Mutating an antibody Fv against a Bacteroidota PKD domain-containing protein

The Fv covers a surface of strands and loops on its target, a PKD domain-containing protein from Bacteroidota. This surface places proline, isoleucine and cysteine side chains beside several acidic ones.

Target sequence: MKNSILLFVLLLSLTLASCTKKTPEPVKIPDNNSDFAFLSLTAAKEVLVVGEQTDITATANGSGLTYEWTAPIGILSGEGKTIQFTACCEGDHPVTCKVKDSKGNSSEKTINIFANP

Starting Fv: VH: QVQLVQSGAEVKKPGASVKVSCKASGYTFTSYSIHWVRQAPGQGLEWMGTIILFNGNANYAQKFQGRVSMTRDTSTSTVYMELSSLRYEDTAVYYCARLASGRSGGREPTYEFPLDYWGQGTLVTVSS VL: QSVLTQPASVSGSPGQSITISCTGTSSDIGRYGSVSWYQQHPGKAPKLMIYEVSKLPSGVSSRFSGSKSGNTASLTISGLQAEDEADYYCFSYGDNGIAVFGGGTKLTVL

Co-folded model of the target and the binder:
């Protein structure tokens, strides 16, 4: 069960050094060295024409970051922090990215891509 | 009025291919995608794939990868689904269906993804 | 590929209410709430009855209603009538434009 309305302001991720910071955990993962943070999810164009493609980029802090991309409609291409998204049809296209670090911290964001006919 | 009109029934032998057409009318063809759904006798609905009609890009269910091809002809507003290497279990009614759009304005997003209009179905029978 | 789980059959008497469930995961029903329901009479194409969990298309009786809680969507038919006897399918999306139907529920009106 996921609640995309939960806002995680900033997570600081683990470092190997003695510098460890904690972020208050509202409902989730135990505090650790909290350099982990999902900072933004942005698109080169948020308003497209049907069939047009845009880059979408996840920007996050942390180590060992992995990115899982999902979209119920349209087509995602590529992998990693930046992927290509192609709009299928007129209207709204949600695109979600879940970012994880090597310690199991994770966060997700959803961006809307709108397509005109 | 939105309509999707499919080609007629087909009888094919195992190993052959079939190409089903779906002609759209009553709306702007390239502004939507088309999904293909089949139903074997006495069975439920099975999603096969989708095609973006503006550029022809398609996604297929894993089960059909390598055997299905979805294409379109924008000049005739017609979508095609071709299934190759037919087997007896491919006997089914094949439907095209249109994906509805989820928002009519620039306000809050709405994530509406129903199949709002369906073709009448095309029976494909695979027999010796 | 994910499967949406529906009961194989339900039954009710004319005038009663019945509910058909559709259970998925947080990656489909639970993520976007984009659940739709289709009615299919024998020999006919499916017909959209409910979209976006609970919305009715024009021309669909208000006896049909939909709801969702967590990863489970529900279709409720009140004032059951003989013509409601049909197969009912839920539909939602998973990852990267891959869609899925529930296994279907045969509604019998006794």

All structures here are models, and every effect on binding is a computed estimate that no experiment has tested. Numbering runs sequentially along each chain. Binder residues are labeled VH or VL, and unlabeled residues belong to the target. Each step mutates the working design, the best found so far.

Step 1. Predicted binding is reduced by VL p.Ser26Leu, p.Asp95Trp and p.Asn96Val. Beforehand, VL Asp95 rests against Thr70, VL Asn96 shares a backbone hydrogen bond with Ala71, and VL Ser26 has no stable contact. The variant cannot be placed reliably on the target, so any poor fit of these hydrophobic side chains in CDR-L3 is conjecture. The starting Fv stays.

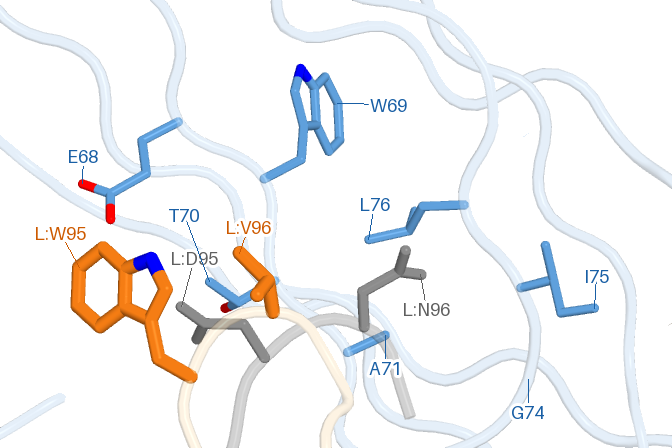
VL p.Asn96Val and p.Asp95Trp are overlaid on the earlier pose near Thr70 and Ala71, with old side chains gray, new ones orange and target residues blue. Throughout, dashed lines are the polar contacts of just the one model drawn; the text counts only contacts that most of the models share.

Step 2. VH p.Ser33Met, p.Asn57Glu and p.Tyr111Phe are predicted to improve binding greatly. Where VH Ser33 only grazes Cys88 and Cys89, methionine packs against both and against Ile73, plausibly filling a hydrophobic gap. VH Glu57 remains peripheral, and VH Phe111 keeps the tyrosine's contact with Pro94 but not Asp92. VH Ser31 and VH Tyr32 also settle against Glu90. No mutation can be credited alone, and all three enter the working design.

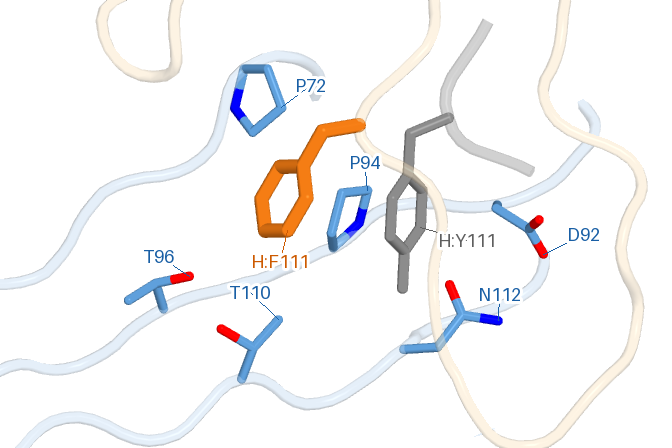
VH p.Tyr111Phe is shown with Asp92, Pro94 and Asn112.

Step 3. The combination of VH p.Gly102Ser, VH p.Phe113Arg and VL p.Arg31Gly is computed to be strongly unfavorable. VH Ser102 adds a hydrogen bond to Asp92. VH Arg113 trades the ring's packing against Pro72 and Pro94 for bonds to the Glu90 and Asp92 backbones. The salt bridge from VL Arg31 to Glu108 disappears, and the pose shifts. The new polar contacts apparently cannot repay these losses.

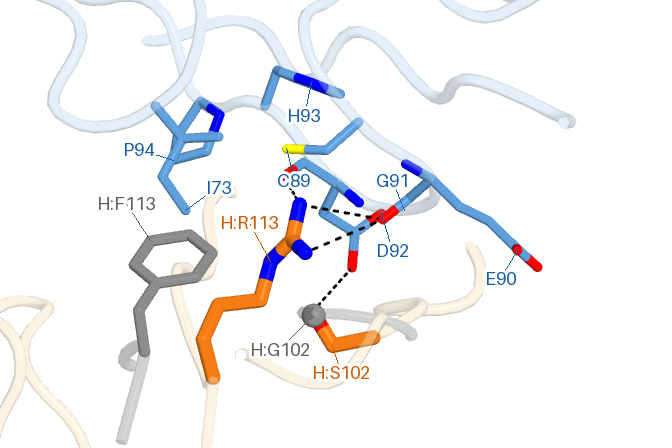
VH p.Phe113Arg and p.Gly102Ser are shown with Ile73, Glu90, Asp92 and Pro94.

Step 4. VH p.Phe54Tyr, p.Ser101Asp and p.Pro109Phe come out behind in the prediction. In CDR-H2, VH Tyr54 loses the phenylalanine's contacts with Ile75 and Thr86. VH Phe109 gives up the proline's packing against Pro94 and Asn112. VH Asp101, replacing a serine that lies against Glu90, bonds to the Asp92 backbone but brings two negative charges together, a likely source of repulsion.

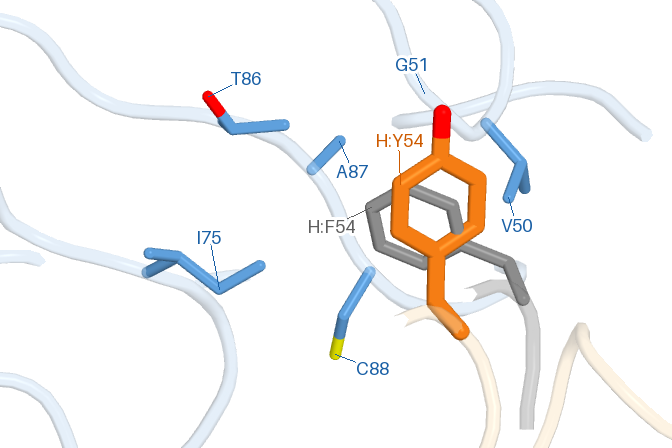
VH p.Phe54Tyr is shown with Val50, Gly51, Ile75, Thr86 and Cys88.

Step 5. With VH p.Gly105Arg, VH p.Pro109Lys and VL p.Gly97Ser, predicted binding is improved. Both glycines merely brush the target. In their place, VH Arg105 bonds through its backbone to Asp92 and lies against Phe114, while VL Ser97 hydrogen-bonds to the Pro72 backbone. VH Lys109 loses the proline's contacts, though added positive charge may suit this acidic region. All three mutations are carried forward.

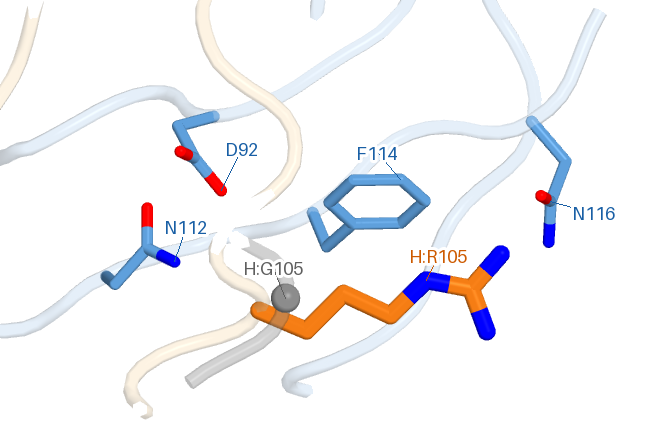
VH p.Gly105Arg is shown with Asp92, Asn112, Phe114 and Asn116.

Step 6. VH p.Leu99His, VH p.Gly102Asn and VL p.Asn96Leu are expected to hurt considerably. VH His99 skims Ile73 as leucine does, and VH Asn102 retains the backbone bond to Asp92. VL Leu96 loses the backbone bond to Ala71, and the Glu108 salt bridge and a bond from VL Ser97 to Pro72 also go. This suggests a loosened light-chain interface.

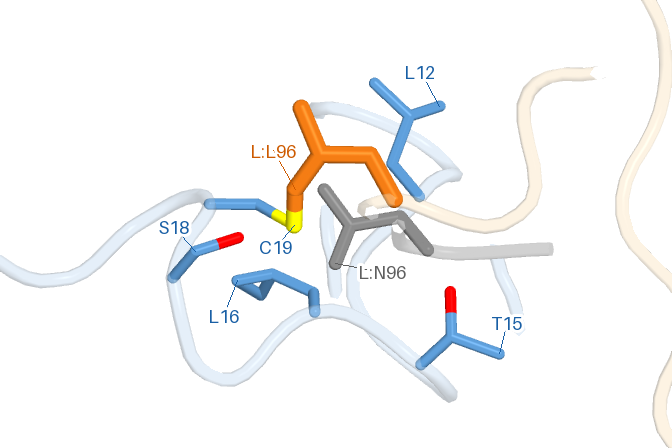
VL p.Asn96Leu is shown with Leu12, Thr15 and Leu16, the earlier binder overlaid on the new pose.

Step 7. Together, VH p.Phe54Leu, VL p.Gly94Arg and VL p.Ser97Gly are predicted to impair binding. VH Leu54 touches Cys88 instead of Gly51 and Thr86, and VL Arg94 finds no lasting partner. With glycine back at VL 97, its hydrogen bonds to Pro72 vanish, as does the neighboring bond to Ala71. Serine may help hold CDR-L3 in place, although this step does not isolate it.

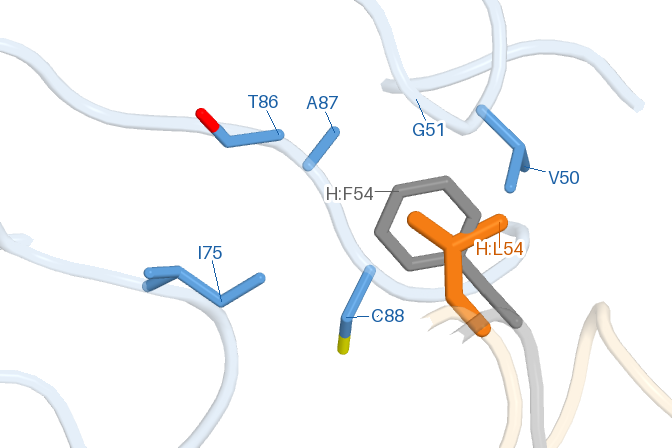
VH p.Phe54Leu is shown with Gly51, Thr86 and Cys88.

Step 8. Predicted binding is sharply reduced by VH p.Ser104Tyr, VH p.Phe113Val and VL p.Gly94Trp. VH Tyr104 replaces the serine's hydrogen bonds to Asp92 with packing. VH Val113 no longer reaches Pro72, Ile73 or Pro94, VL Trp94 makes no stable contact, and the Fv shifts. As in step 3, losing the aromatic ring probably leaves this nonpolar patch poorly covered.

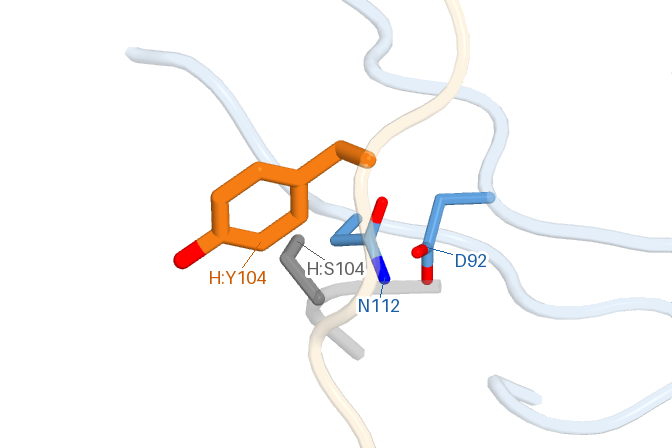
VH p.Ser104Tyr is shown with Asp92 and Asn112, the earlier binder overlaid on the new pose.

Step 9. A variant with VH p.Ser31Ile, VL p.Arg31Trp and VL p.Gly94Glu comes out far behind in the prediction. VH Ile31 keeps the contacts with Glu90 and adds Val50 and Pro117, but neighboring VH Tyr32 lets go of Glu90. VL Trp31 loses the arginine's hydrogen bond to Thr70 and salt bridge to Glu108, while VL Glu94 stays unengaged. The extra hydrophobic contact seems a poor exchange for these polar interactions.

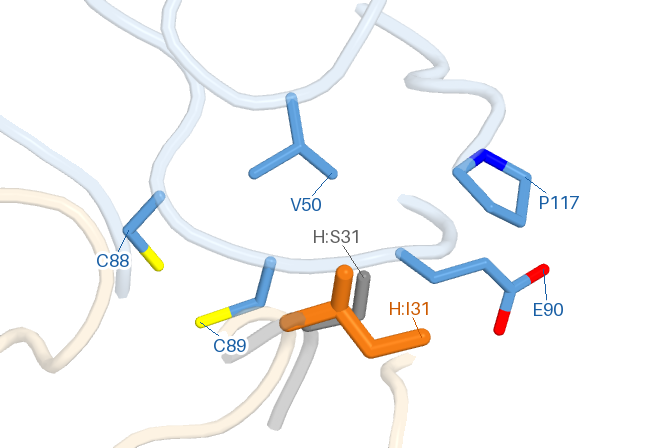
VH p.Ser31Ile is shown with Val50, Glu90 and Pro117.

Step 10. VH p.Gly106Leu, VH p.Phe111Asn and VL p.Tyr32Phe are computed to be unfavorable. VH Leu106 loses the glycine's marginal contacts, and VH Asn111 retains Pro94 but not Asp92 or Asn112. VL Phe32 lacks the tyrosine's hydrogen bond to Thr96 and also leaves Pro72 and Pro94, suggesting that the hydroxyl helps position the ring.

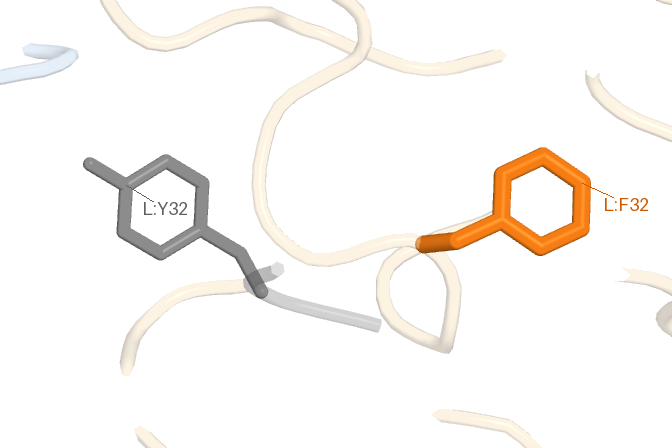
VL p.Tyr32Phe is shown with the earlier binder overlaid on the new pose and no target residue near enough to draw.

Step 11. VH p.Phe54Glu, VH p.Leu99Lys and VL p.Tyr93Trp are predicted to impair binding severely. In the working design, VH Phe54 meets Gly51 and Thr86, VH Leu99 lies near Ile73, and VL Tyr93 both packs against and hydrogen-bonds to Pro72. The variant yields no trustworthy pose, so contacts cannot explain the result. Placing charges beside largely nonpolar surface is one possible cause.

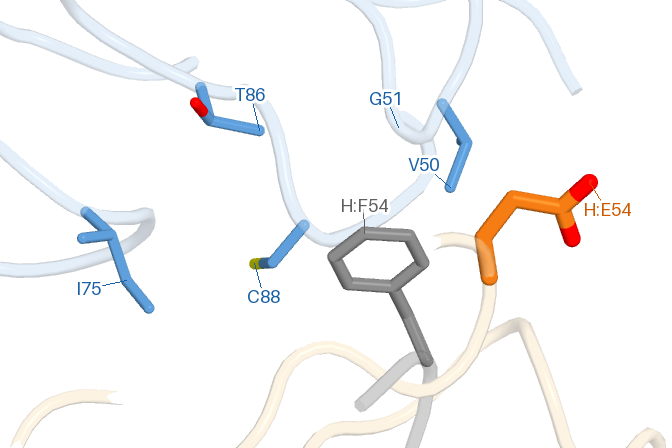
VH p.Phe54Glu is shown with Val50, Gly51, Ile75 and Thr86.

Step 12. With VH p.Phe54Lys, p.Gly102Pro and p.Phe111Tyr, predicted binding is greatly reduced. VH Lys54 swaps Thr86 for Val50, VH Pro102 adds packing against Ile73 and Cys89, and VH Tyr111 now hydrogen-bonds to Asn112. However, the pose shifts and CDR-H1 loses much of its hold on Glu90, which may outweigh the local gains.

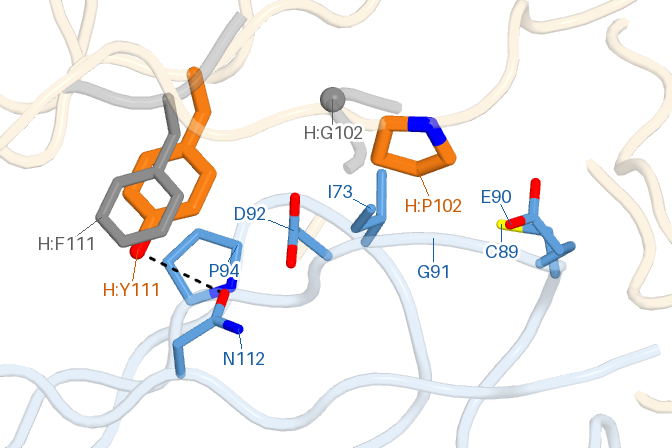
VH p.Phe111Tyr and p.Gly102Pro are shown with Ile73, Cys89, Asp92, Pro94 and Asn112.

Step 13. VH p.Leu99His, p.Arg103Pro and p.Arg105Gly are expected to hurt badly. VH His99 sits more firmly against Ile73, but the arginines' backbone bonds to Asp92 and packing against Phe114 are lost, along with the salt bridge from VH Arg103 to Glu90. The Fv moves, and VH Gly102 also releases Asp92. Proline has no amide hydrogen to donate and glycine adds flexibility, so both may unsettle CDR-H3.

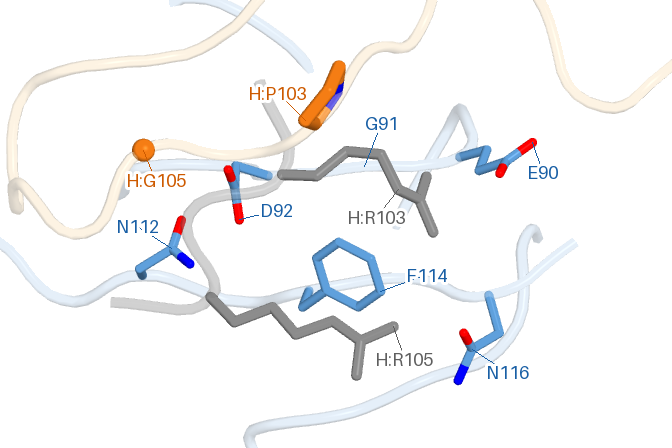
VH p.Arg103Pro and p.Arg105Gly are shown with Glu90, Asp92 and Phe114.

Step 14. VH p.Leu99Tyr, VH p.Gly102Asn and VL p.Ser97Gln come out behind in the prediction. VH Tyr99 gains packing against Ile73, and VH Asn102 preserves the backbone bond to Asp92. VL Gln97 rests on Pro72 but bonds to the Ala71 and Gly74 backbones instead. These contacts do not clearly explain the decline.

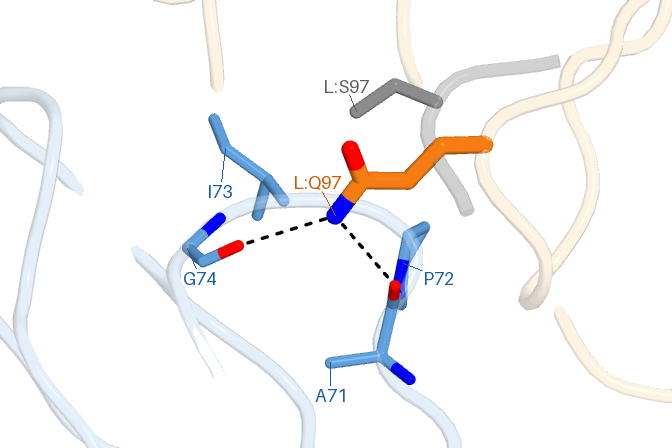
VL p.Ser97Gln is shown with Ala71, Pro72, Ile73 and Gly74.

The best design overall is that of step 5, carrying VH p.Ser33Met, p.Asn57Glu, p.Gly105Arg, p.Pro109Lys and p.Tyr111Phe, plus VL p.Gly97Ser. Its interface is modeled with confidence, and predicted binding is greatly improved over the start.

Final Fv: VH: QVQLVQSGAEVKKPGASVKVSCKASGYTFTSYMIHWVRQAPGQGLEWMGTIILFNGEANYAQKFQGRVSMTRDTSTSTVYMELSSLRYEDTAVYYCARLASGRSRGREKTFEFPLDYWGQGTLVTVSS VL: QSVLTQPASVSGSPGQSITISCTGTSSDIGRYGSVSWYQQHPGKAPKLMIYEVSKLPSGVSSRFSGSKSGNTASLTISGLQAEDEADYYCFSYGDNSIAVFGGGTKLTVL

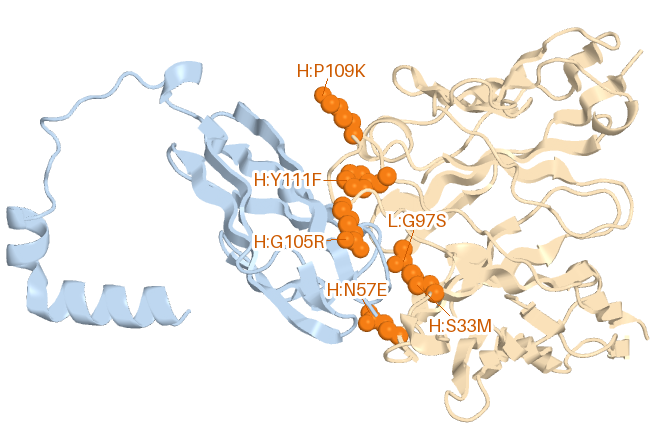
The whole final complex shows the target in pale blue and the binder in pale orange, with mutated side chains as orange spheres.

Because mutations come in groups, preferences at single positions are inferences. The predictions favor hydrophobic cover for the target's nonpolar patches: VH Met33 on Ile73, Cys88 and Cys89, VH Phe113 on Pro72, Ile73 and Pro94, and VH Phe111 on Pro94, with VH Phe54 beside Gly51 and Thr86. Around Glu90 and Asp92, they favor hydrogen bonds from CDR-H1 and VH 101–105, including arginines at VH 103 and 105 that also reach Phe114. In the light chain, they favor VL Arg31 opposite Glu108, VL Tyr32 at Thr96, and the small polar VL Asn96 and VL Ser97 along the Ala71–Pro72 backbone.

They disfavor combinations that remove these aromatic contacts or salt bridges, put an acid beside Asp92, add bulk to CDR-L3, or replace VH Leu99 or VH Gly102, even when new contacts form.